# Exploring an antibody interface on a Pseudomonas phage tail protein

The target was a phage tail protein, or possibly one domain of it, from Pseudomonas sp. PA15(2017). The site centered on a proline-containing loop, with short strands on either side and a bit of helix nearby. All structures and outcomes here came from computer prediction, not measurement, and real binding may differ.

Target sequence: MISIKLSPFRGDQPAPSVSTNGFALTINGEVFDFSPLQDGQALPATAVNSEWFTDEITRAGDTLFVTLRLPYGLNPSDAVAFPDPIRVTKAGTVKLPLDAGPDLAELPWPVDGEEAP

The binder was an antibody Fv, with a heavy chain (HC) and a light chain (LC) each numbered sequentially, not by an antibody scheme.

Starting design: VH: EVQLQESGPSLVKPSQTLSLTCSVTGDSVTSGAWSWIRKFPGNKLEYMGYIFLLDLTSYHPSLKSRISITRDTSKNQHYLQLSSVTTEDTATYYCANNFPDYWGEGTLVTVSA VL: DIVLTQSPATLSVTPGDSVSLSCRASQSSSNSFHWYQQKSHESPRLLIKYTSTLESGIPSRFSGSGSGTDFTLSINSVETEDFGMYFCQQWSSSLMTFGGGTKLEIK

In the starting model, HC Ala33, Tyr50, Phe52 and Phe99 surrounded target Pro36, while HC Phe52, Leu53, Leu54 and Leu56 gathered around target Leu43. HC Ser58 hydrogen-bonded to target Gln38. LC Tyr50, Thr53 and Trp91 reached target residues that included Asn21, Asp33 and Ser35.

Each mutant was built on and compared with the template, meaning the best design up to that point.

## HC L53Y

HC Leu53, in CDR-H2, rested against target Leu43. Replacing it with tyrosine was disfavored by the calculation. The mutant had no reliable placement on the target, so its contacts were unknown. A rigid ring with a polar tip may have fitted poorly where two aliphatic side chains had met.

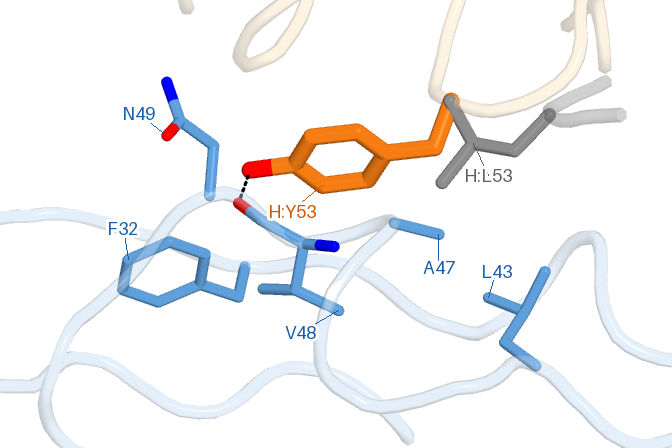
HC L53Y near target Leu43, Ala47 and Val48, with the old side chain in gray, the new one in orange and target residues in blue. These views use one predicted model apiece and draw its polar contacts as dashes; only those that persist from model to model count as bonds in the text.

## HC Y50S/LC S30K

HC Tyr50, in CDR-H2, lay against target Pro36 and hydrogen-bonded to its backbone. LC Ser30, in CDR-L1, only grazed target Asp62. The pair of substitutions was predicted to diminish binding sharply, and the pose became uncertain. Serine lacks both the ring and the reach of tyrosine, which made it a plausible cause, though the lysine could have contributed.

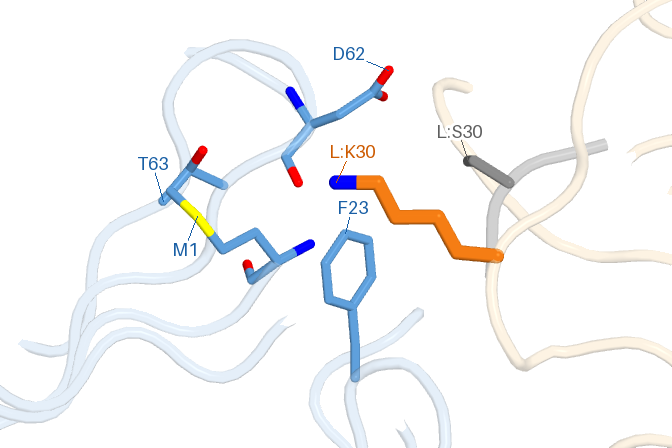
LC S30K near target Asp62 and Thr63, with the mutant overlaid on the template's pose.

## HC L56E/LC Y50F

HC Leu56, in CDR-H2, touched target Leu43. LC Tyr50, in CDR-L2, lay across target Asn21, Gly22 and Ala24 and hydrogen-bonded to Asp33. This mutant came out far behind in the prediction, with no trustworthy arrangement of the complex. One substitution put a charge beside a hydrophobic residue and the other removed a bonding hydroxyl, so either could have been costly.

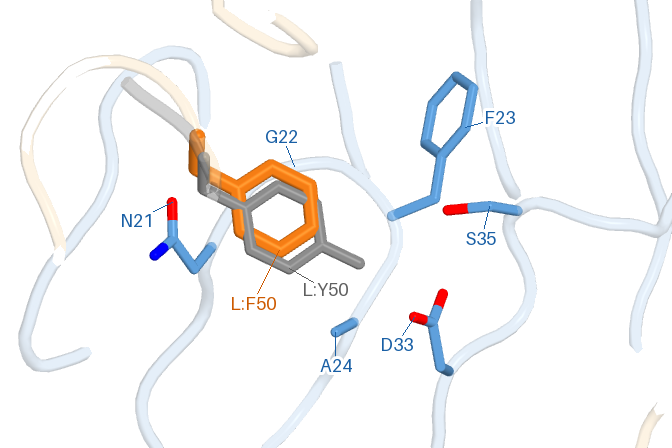
LC Y50F near target Asn21, Gly22, Ala24 and Asp33, overlaid on the template's pose.

## HC L53F/LC S93D

HC Leu53 met target Leu43, while LC Ser93, in CDR-L3, brushed target Arg59 and Asp62. The calculation strongly disfavored the combination and could not settle on a binding mode. Phenylalanine may have shared tyrosine's awkward shape, and the new aspartate may have been repelled by Asp62 despite the nearby arginine. Their effects could not be separated.

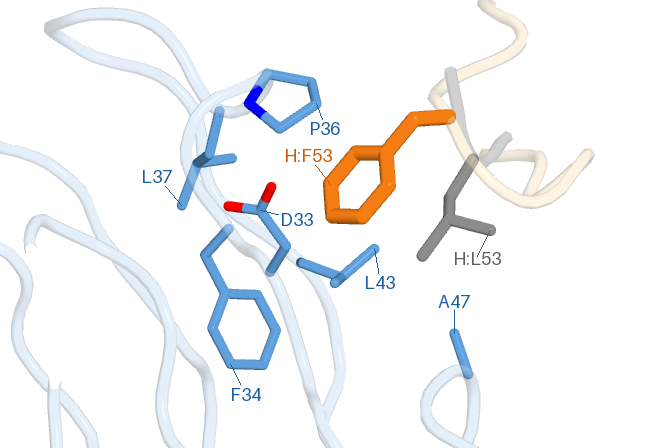
HC L53F near target Phe34, Pro36, Leu37, Leu43 and Ala47.

## HC L56S

Here HC Leu56, which leaned on target Leu43, was changed alone to serine. Predicted binding fell steeply, and no dependable pose remained. A short polar side chain probably could not supply the nonpolar cover that leucine had given this patch.

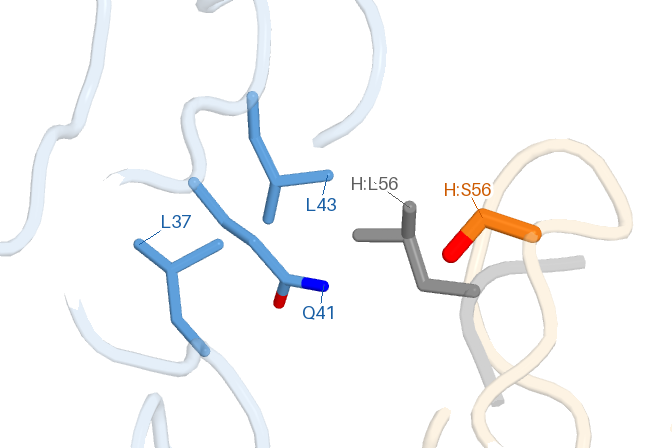
HC L56S beside target Leu37, Gln41 and Leu43.

## HC L56W/HC T57I

Tryptophan replaced HC Leu56, the neighbor of target Leu43, and isoleucine replaced HC Thr57, which had no consistent contact with the target. The mutant was heavily disfavored by the calculation, and its position on the target was unresolved. Extra hydrophobic bulk was evidently not enough. The indole may have been too large, or isoleucine may have disturbed CDR-H2.

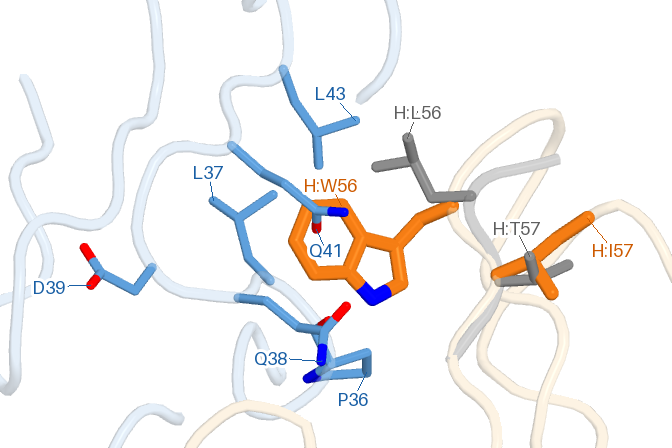
HC L56W/HC T57I near target Leu37, Gln38, Gln41 and Leu43, overlaid on the template's pose.

## HC L53E

This substitution put glutamate in place of HC Leu53, next to target Leu43. It came out behind in the prediction and gave no clear pose. A carboxylate pays a price for shedding water, which a leucine neighbor would be unlikely to repay.

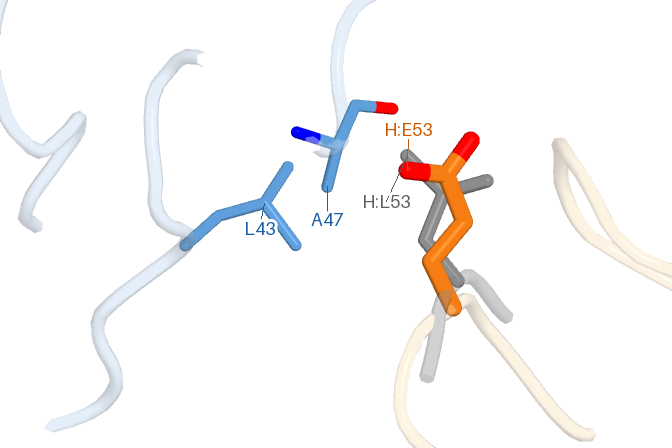
HC L53E beside target Leu43 and Ala47.

## HC L53A

Alanine trimmed HC Leu53, and its reach toward target Leu43, to a methyl group. This was predicted to diminish binding, again without a reliable model of the complex. Since small, charged and aromatic replacements had all lost ground, the position seemed to need both leucine's size and its aliphatic character.

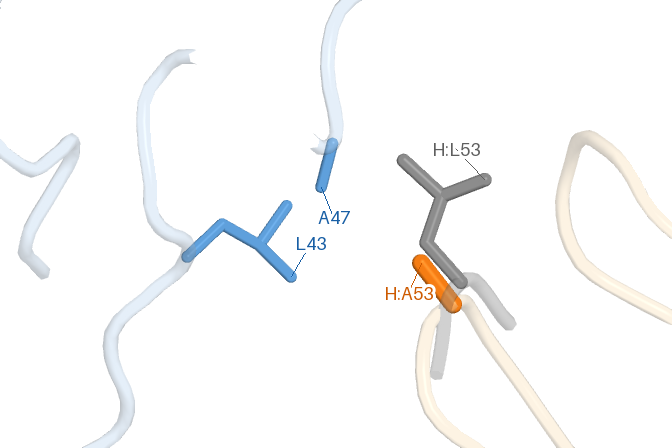
HC L53A beside target Leu43 and Ala47.

## HC N98F/LC S94P

HC Asn98, in CDR-H3, had no lasting contact with the target, and LC Ser94, in CDR-L3, just skimmed target Gln38. The pair was favored by the calculation and became the new template.

HC Phe98 now lay against target Ser35 and Pro36, while HC Phe99 gave up those same contacts and LC Tyr50 lost touch with target Gly22. LC Pro94 still only skimmed Gln38. Aromatic rings pair well with proline, and position 98 may have offered the better angle. The new proline could also have helped by stiffening CDR-L3, so neither substitution could take sole credit.

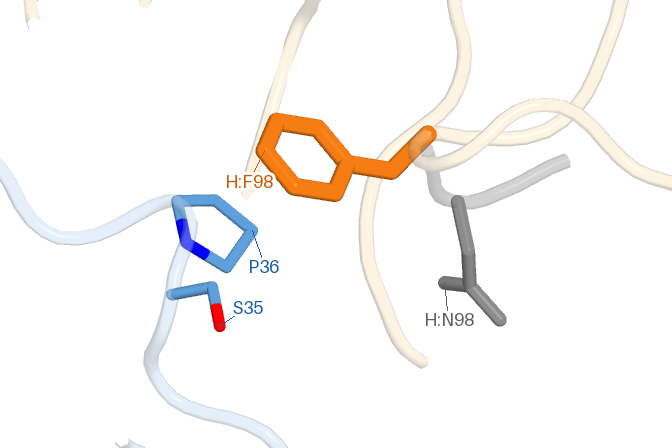
HC N98F beside target Ser35 and Pro36.

## HC L54G

HC Leu54, in CDR-H2, touched target Leu43, Pro44 and Ala47, and glycine removed its side chain entirely. The substitution was predicted to boost binding and was carried forward.

Gly54 made only glancing contact with Leu43 and Ala47, and HC Phe52 lost its packing against Leu43 in this model. The contacts therefore did not explain the gain. Glycine can adopt backbone angles that are strained for other residues, so it may have let the loop turn more comfortably.

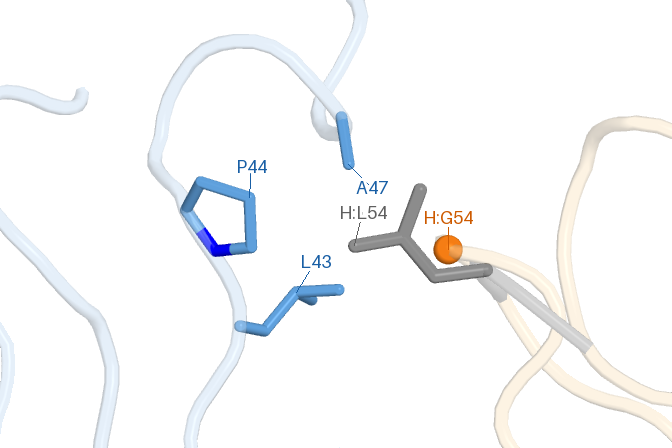
HC L54G near target Leu43, Pro44 and Ala47.

## HC L56F

In the current template, HC Leu56 touched both target Gln41 and Leu43. The phenylalanine mutant fell far behind in the prediction.

Phe56 kept the contact with Gln41 but not with Leu43. HC Leu53 picked up target Ala47, while HC Tyr50 and LC Ser93 lost hydrogen bonds that the template made to target Gln38. The ring may have nudged the antibody out of register. Taken with the serine result, this suggested that position 56 needed a medium-sized aliphatic side chain.

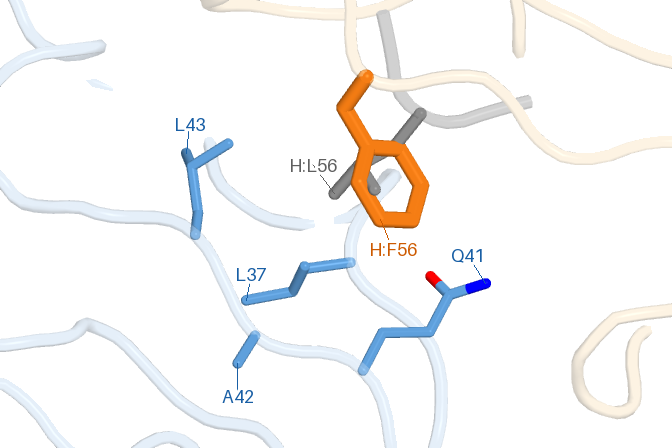
HC L56F near target Leu37, Gln41, Ala42 and Leu43.

## HC S58N

HC Ser58, in CDR-H2, sat against target Gln38 at this stage. Asparagine came out ahead in the prediction, and this mutant took over as the template. Asn58 kept the Gln38 contact and added a hydrogen bond to target Gln41. Its slightly longer side chain, ending in an amide that can both donate and accept hydrogen bonds, probably suited the two glutamines.

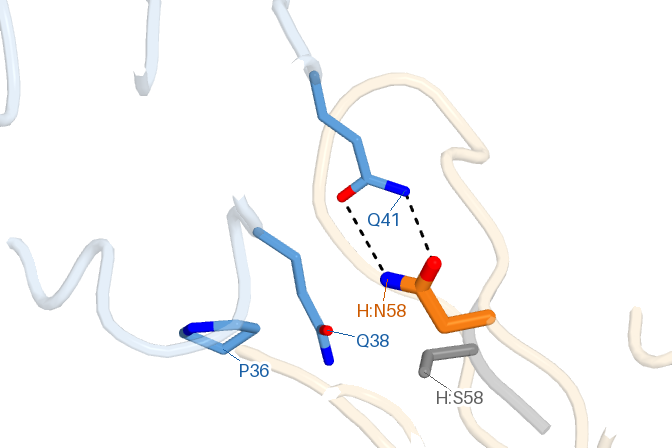
HC S58N near target Pro36, Gln38 and Gln41.

## LC P94G

LC Pro94 lay at the fringe of the interface, lightly touching target Gln38. Changing it to glycine left predicted binding about the same, and the template kept proline. Gly94 formed a backbone hydrogen bond to Gln38, but greater loop flexibility may have offset it. Proline itself did not appear essential here.

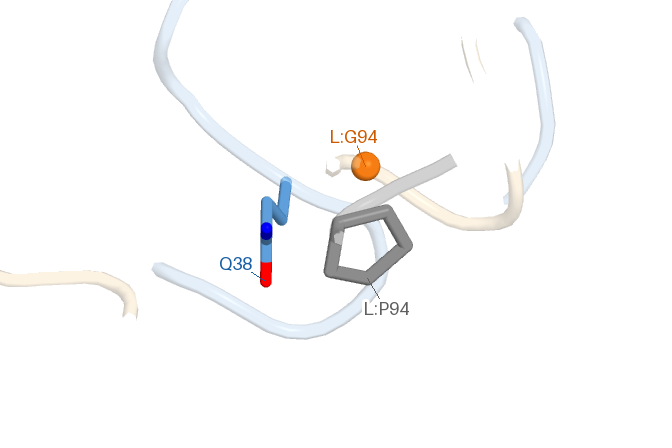
LC P94G beside target Gln38.

## HC A33P/HC F52D

HC Ala33, in CDR-H1, touched target Pro36. HC Phe52, in CDR-H2, now nestled among target Phe34, Pro36, Leu37 and Leu43. Together the substitutions were predicted to diminish binding greatly, and no credible pose emerged. Aspartate would put a charge into a hydrophobic cluster, and proline might distort CDR-H1, but neither was tested alone.

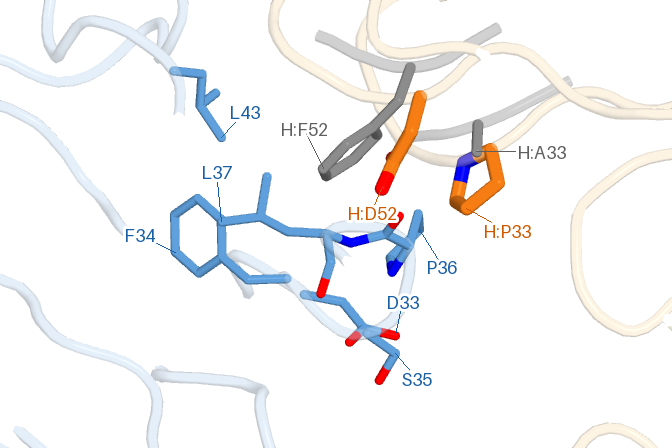
HC A33P/HC F52D near target Phe34, Pro36, Leu37 and Leu43, overlaid on the template's pose.

## HC F52Y

Tyrosine added just a hydroxyl to HC Phe52, whose ring met target Phe34, Pro36, Leu37 and Leu43. The calculation strongly disfavored it and left the complex poorly defined. The cluster probably offered neither room nor a bonding partner for a polar group, which would fit the aspartate result too.

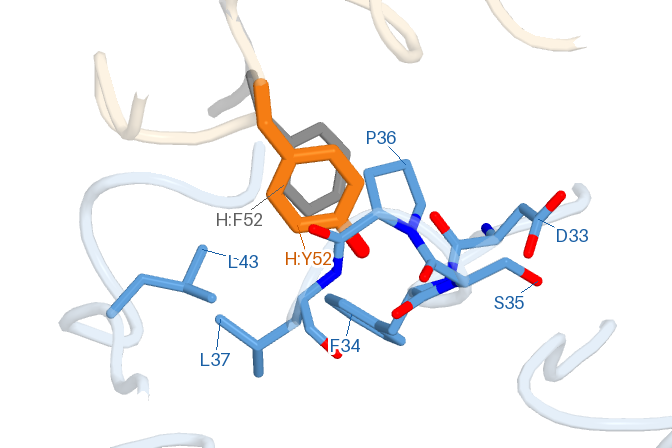
HC F52Y near target Phe34, Pro36, Leu37 and Leu43, overlaid on the template's pose.

## HC N58L

HC Asn58, which touched target Gln38 and hydrogen-bonded to Gln41, was exchanged for leucine. The mutant came out far behind in the prediction and could not be placed with confidence. Leucine is roughly similar in shape but has no side-chain hydrogen-bonding groups, so polarity probably mattered here.

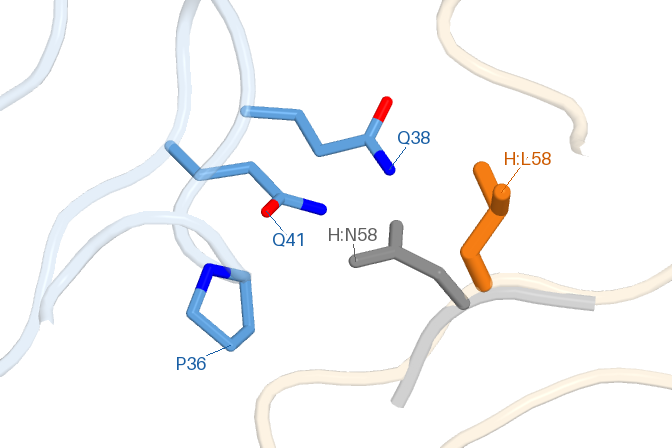
HC N58L near target Pro36, Gln38 and Gln41, overlaid on the template's pose.

## HC N58R

Arginine was next to replace HC Asn58 beside target Gln38 and Gln41. It was predicted to diminish binding by a wide margin. Arg58 still touched Gln38, but the hydrogen bond to Gln41 was gone. Serine had also lacked that bond, so arginine's length or charge may have been an added burden. The position seemed to suit a compact, neutral, polar residue.

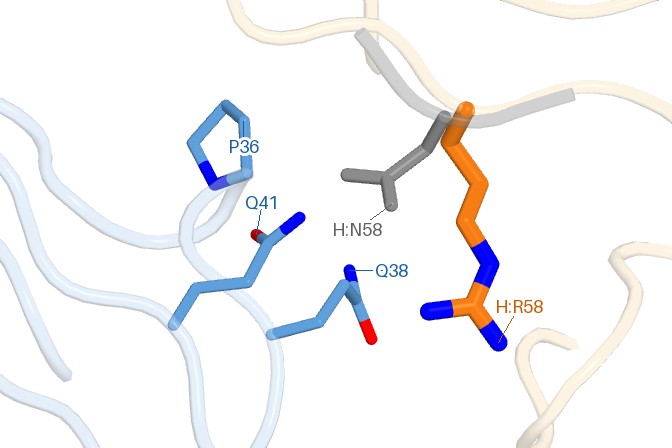
HC N58R near target Pro36, Gln38 and Gln41.

## HC F99T/LC P94G

HC Phe99, in CDR-H3, no longer made regular contact with the target, and LC Pro94 only brushed target Gln38. The mutant came out roughly level in the prediction, so the template stayed as it was. Thr99 also stayed clear of the target, and Gly94 again made a backbone hydrogen bond to Gln38. Because LC P94G alone had been neutral, the ring at HC 99 appeared dispensable with Phe98 present.

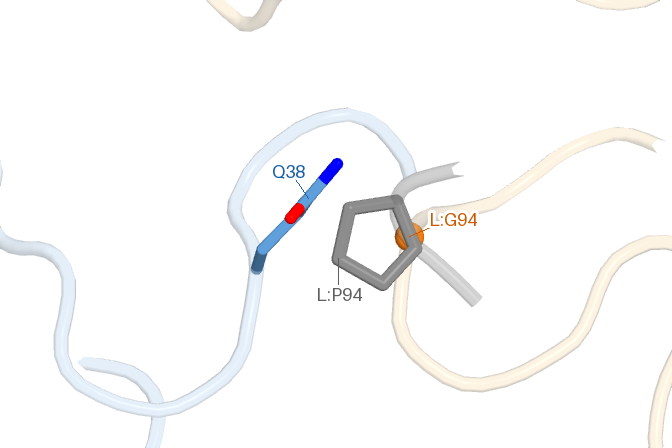
LC P94G beside target Gln38 in the double mutant.

## The final design

The best design overall carried HC L54G/HC S58N/HC N98F/LC S94P. It came out far ahead of the starting design in the prediction, and its interface was modelled with confidence.

Final design: VH: EVQLQESGPSLVKPSQTLSLTCSVTGDSVTSGAWSWIRKFPGNKLEYMGYIFLGDLTNYHPSLKSRISITRDTSKNQHYLQLSSVTTEDTATYYCANFFPDYWGEGTLVTVSA VL: DIVLTQSPATLSVTPGDSVSLSCRASQSSSNSFHWYQQKSHESPRLLIKYTSTLESGIPSRFSGSGSGTDFTLSINSVETEDFGMYFCQQWSSPLMTFGGGTKLEIK

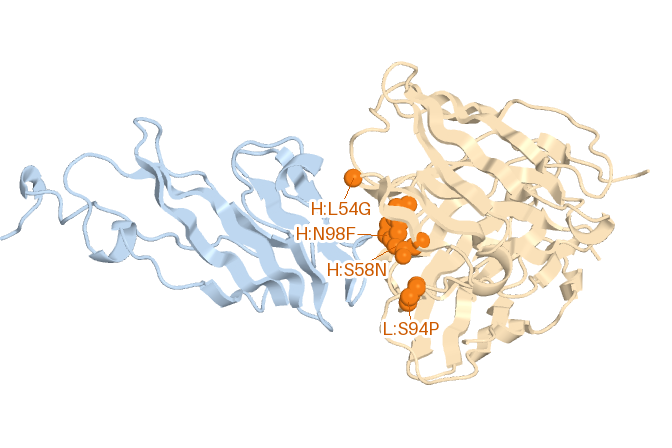
The whole final complex, with the target in pale blue, the binder in pale orange and side chains that differ from the start as orange spheres.

## What this target wants from a binder

The predictions favored a heavy-chain interface built around target Pro36. HC Ala33, Tyr50, Phe52 and Phe98 enclosed that proline, giving it a small residue and a set of aromatic rings. HC Tyr50 also hydrogen-bonded to the Pro36 backbone and to target Gln38, and HC Phe98 covered target Ser35. HC Phe52 extended to target Phe34, Leu37 and Leu43, where an unadorned hydrophobic ring was preferred.

Alongside this core, the calculation favored leucine at HC 53, against target Leu43, and at HC 56, which ended up against target Gln41. It preferred glycine to leucine at HC 54, and the compact amide of asparagine at HC 58, facing target Gln38 and Gln41. HC 99 and LC 94 looked more tolerant.

The predictions argued against small, charged or aromatic replacements for the two remaining CDR-H2 leucines, a polar group on HC Phe52, and a hydrophobic or long charged side chain at HC 58. Overall, they favored a close match of shape and polarity over added bulk.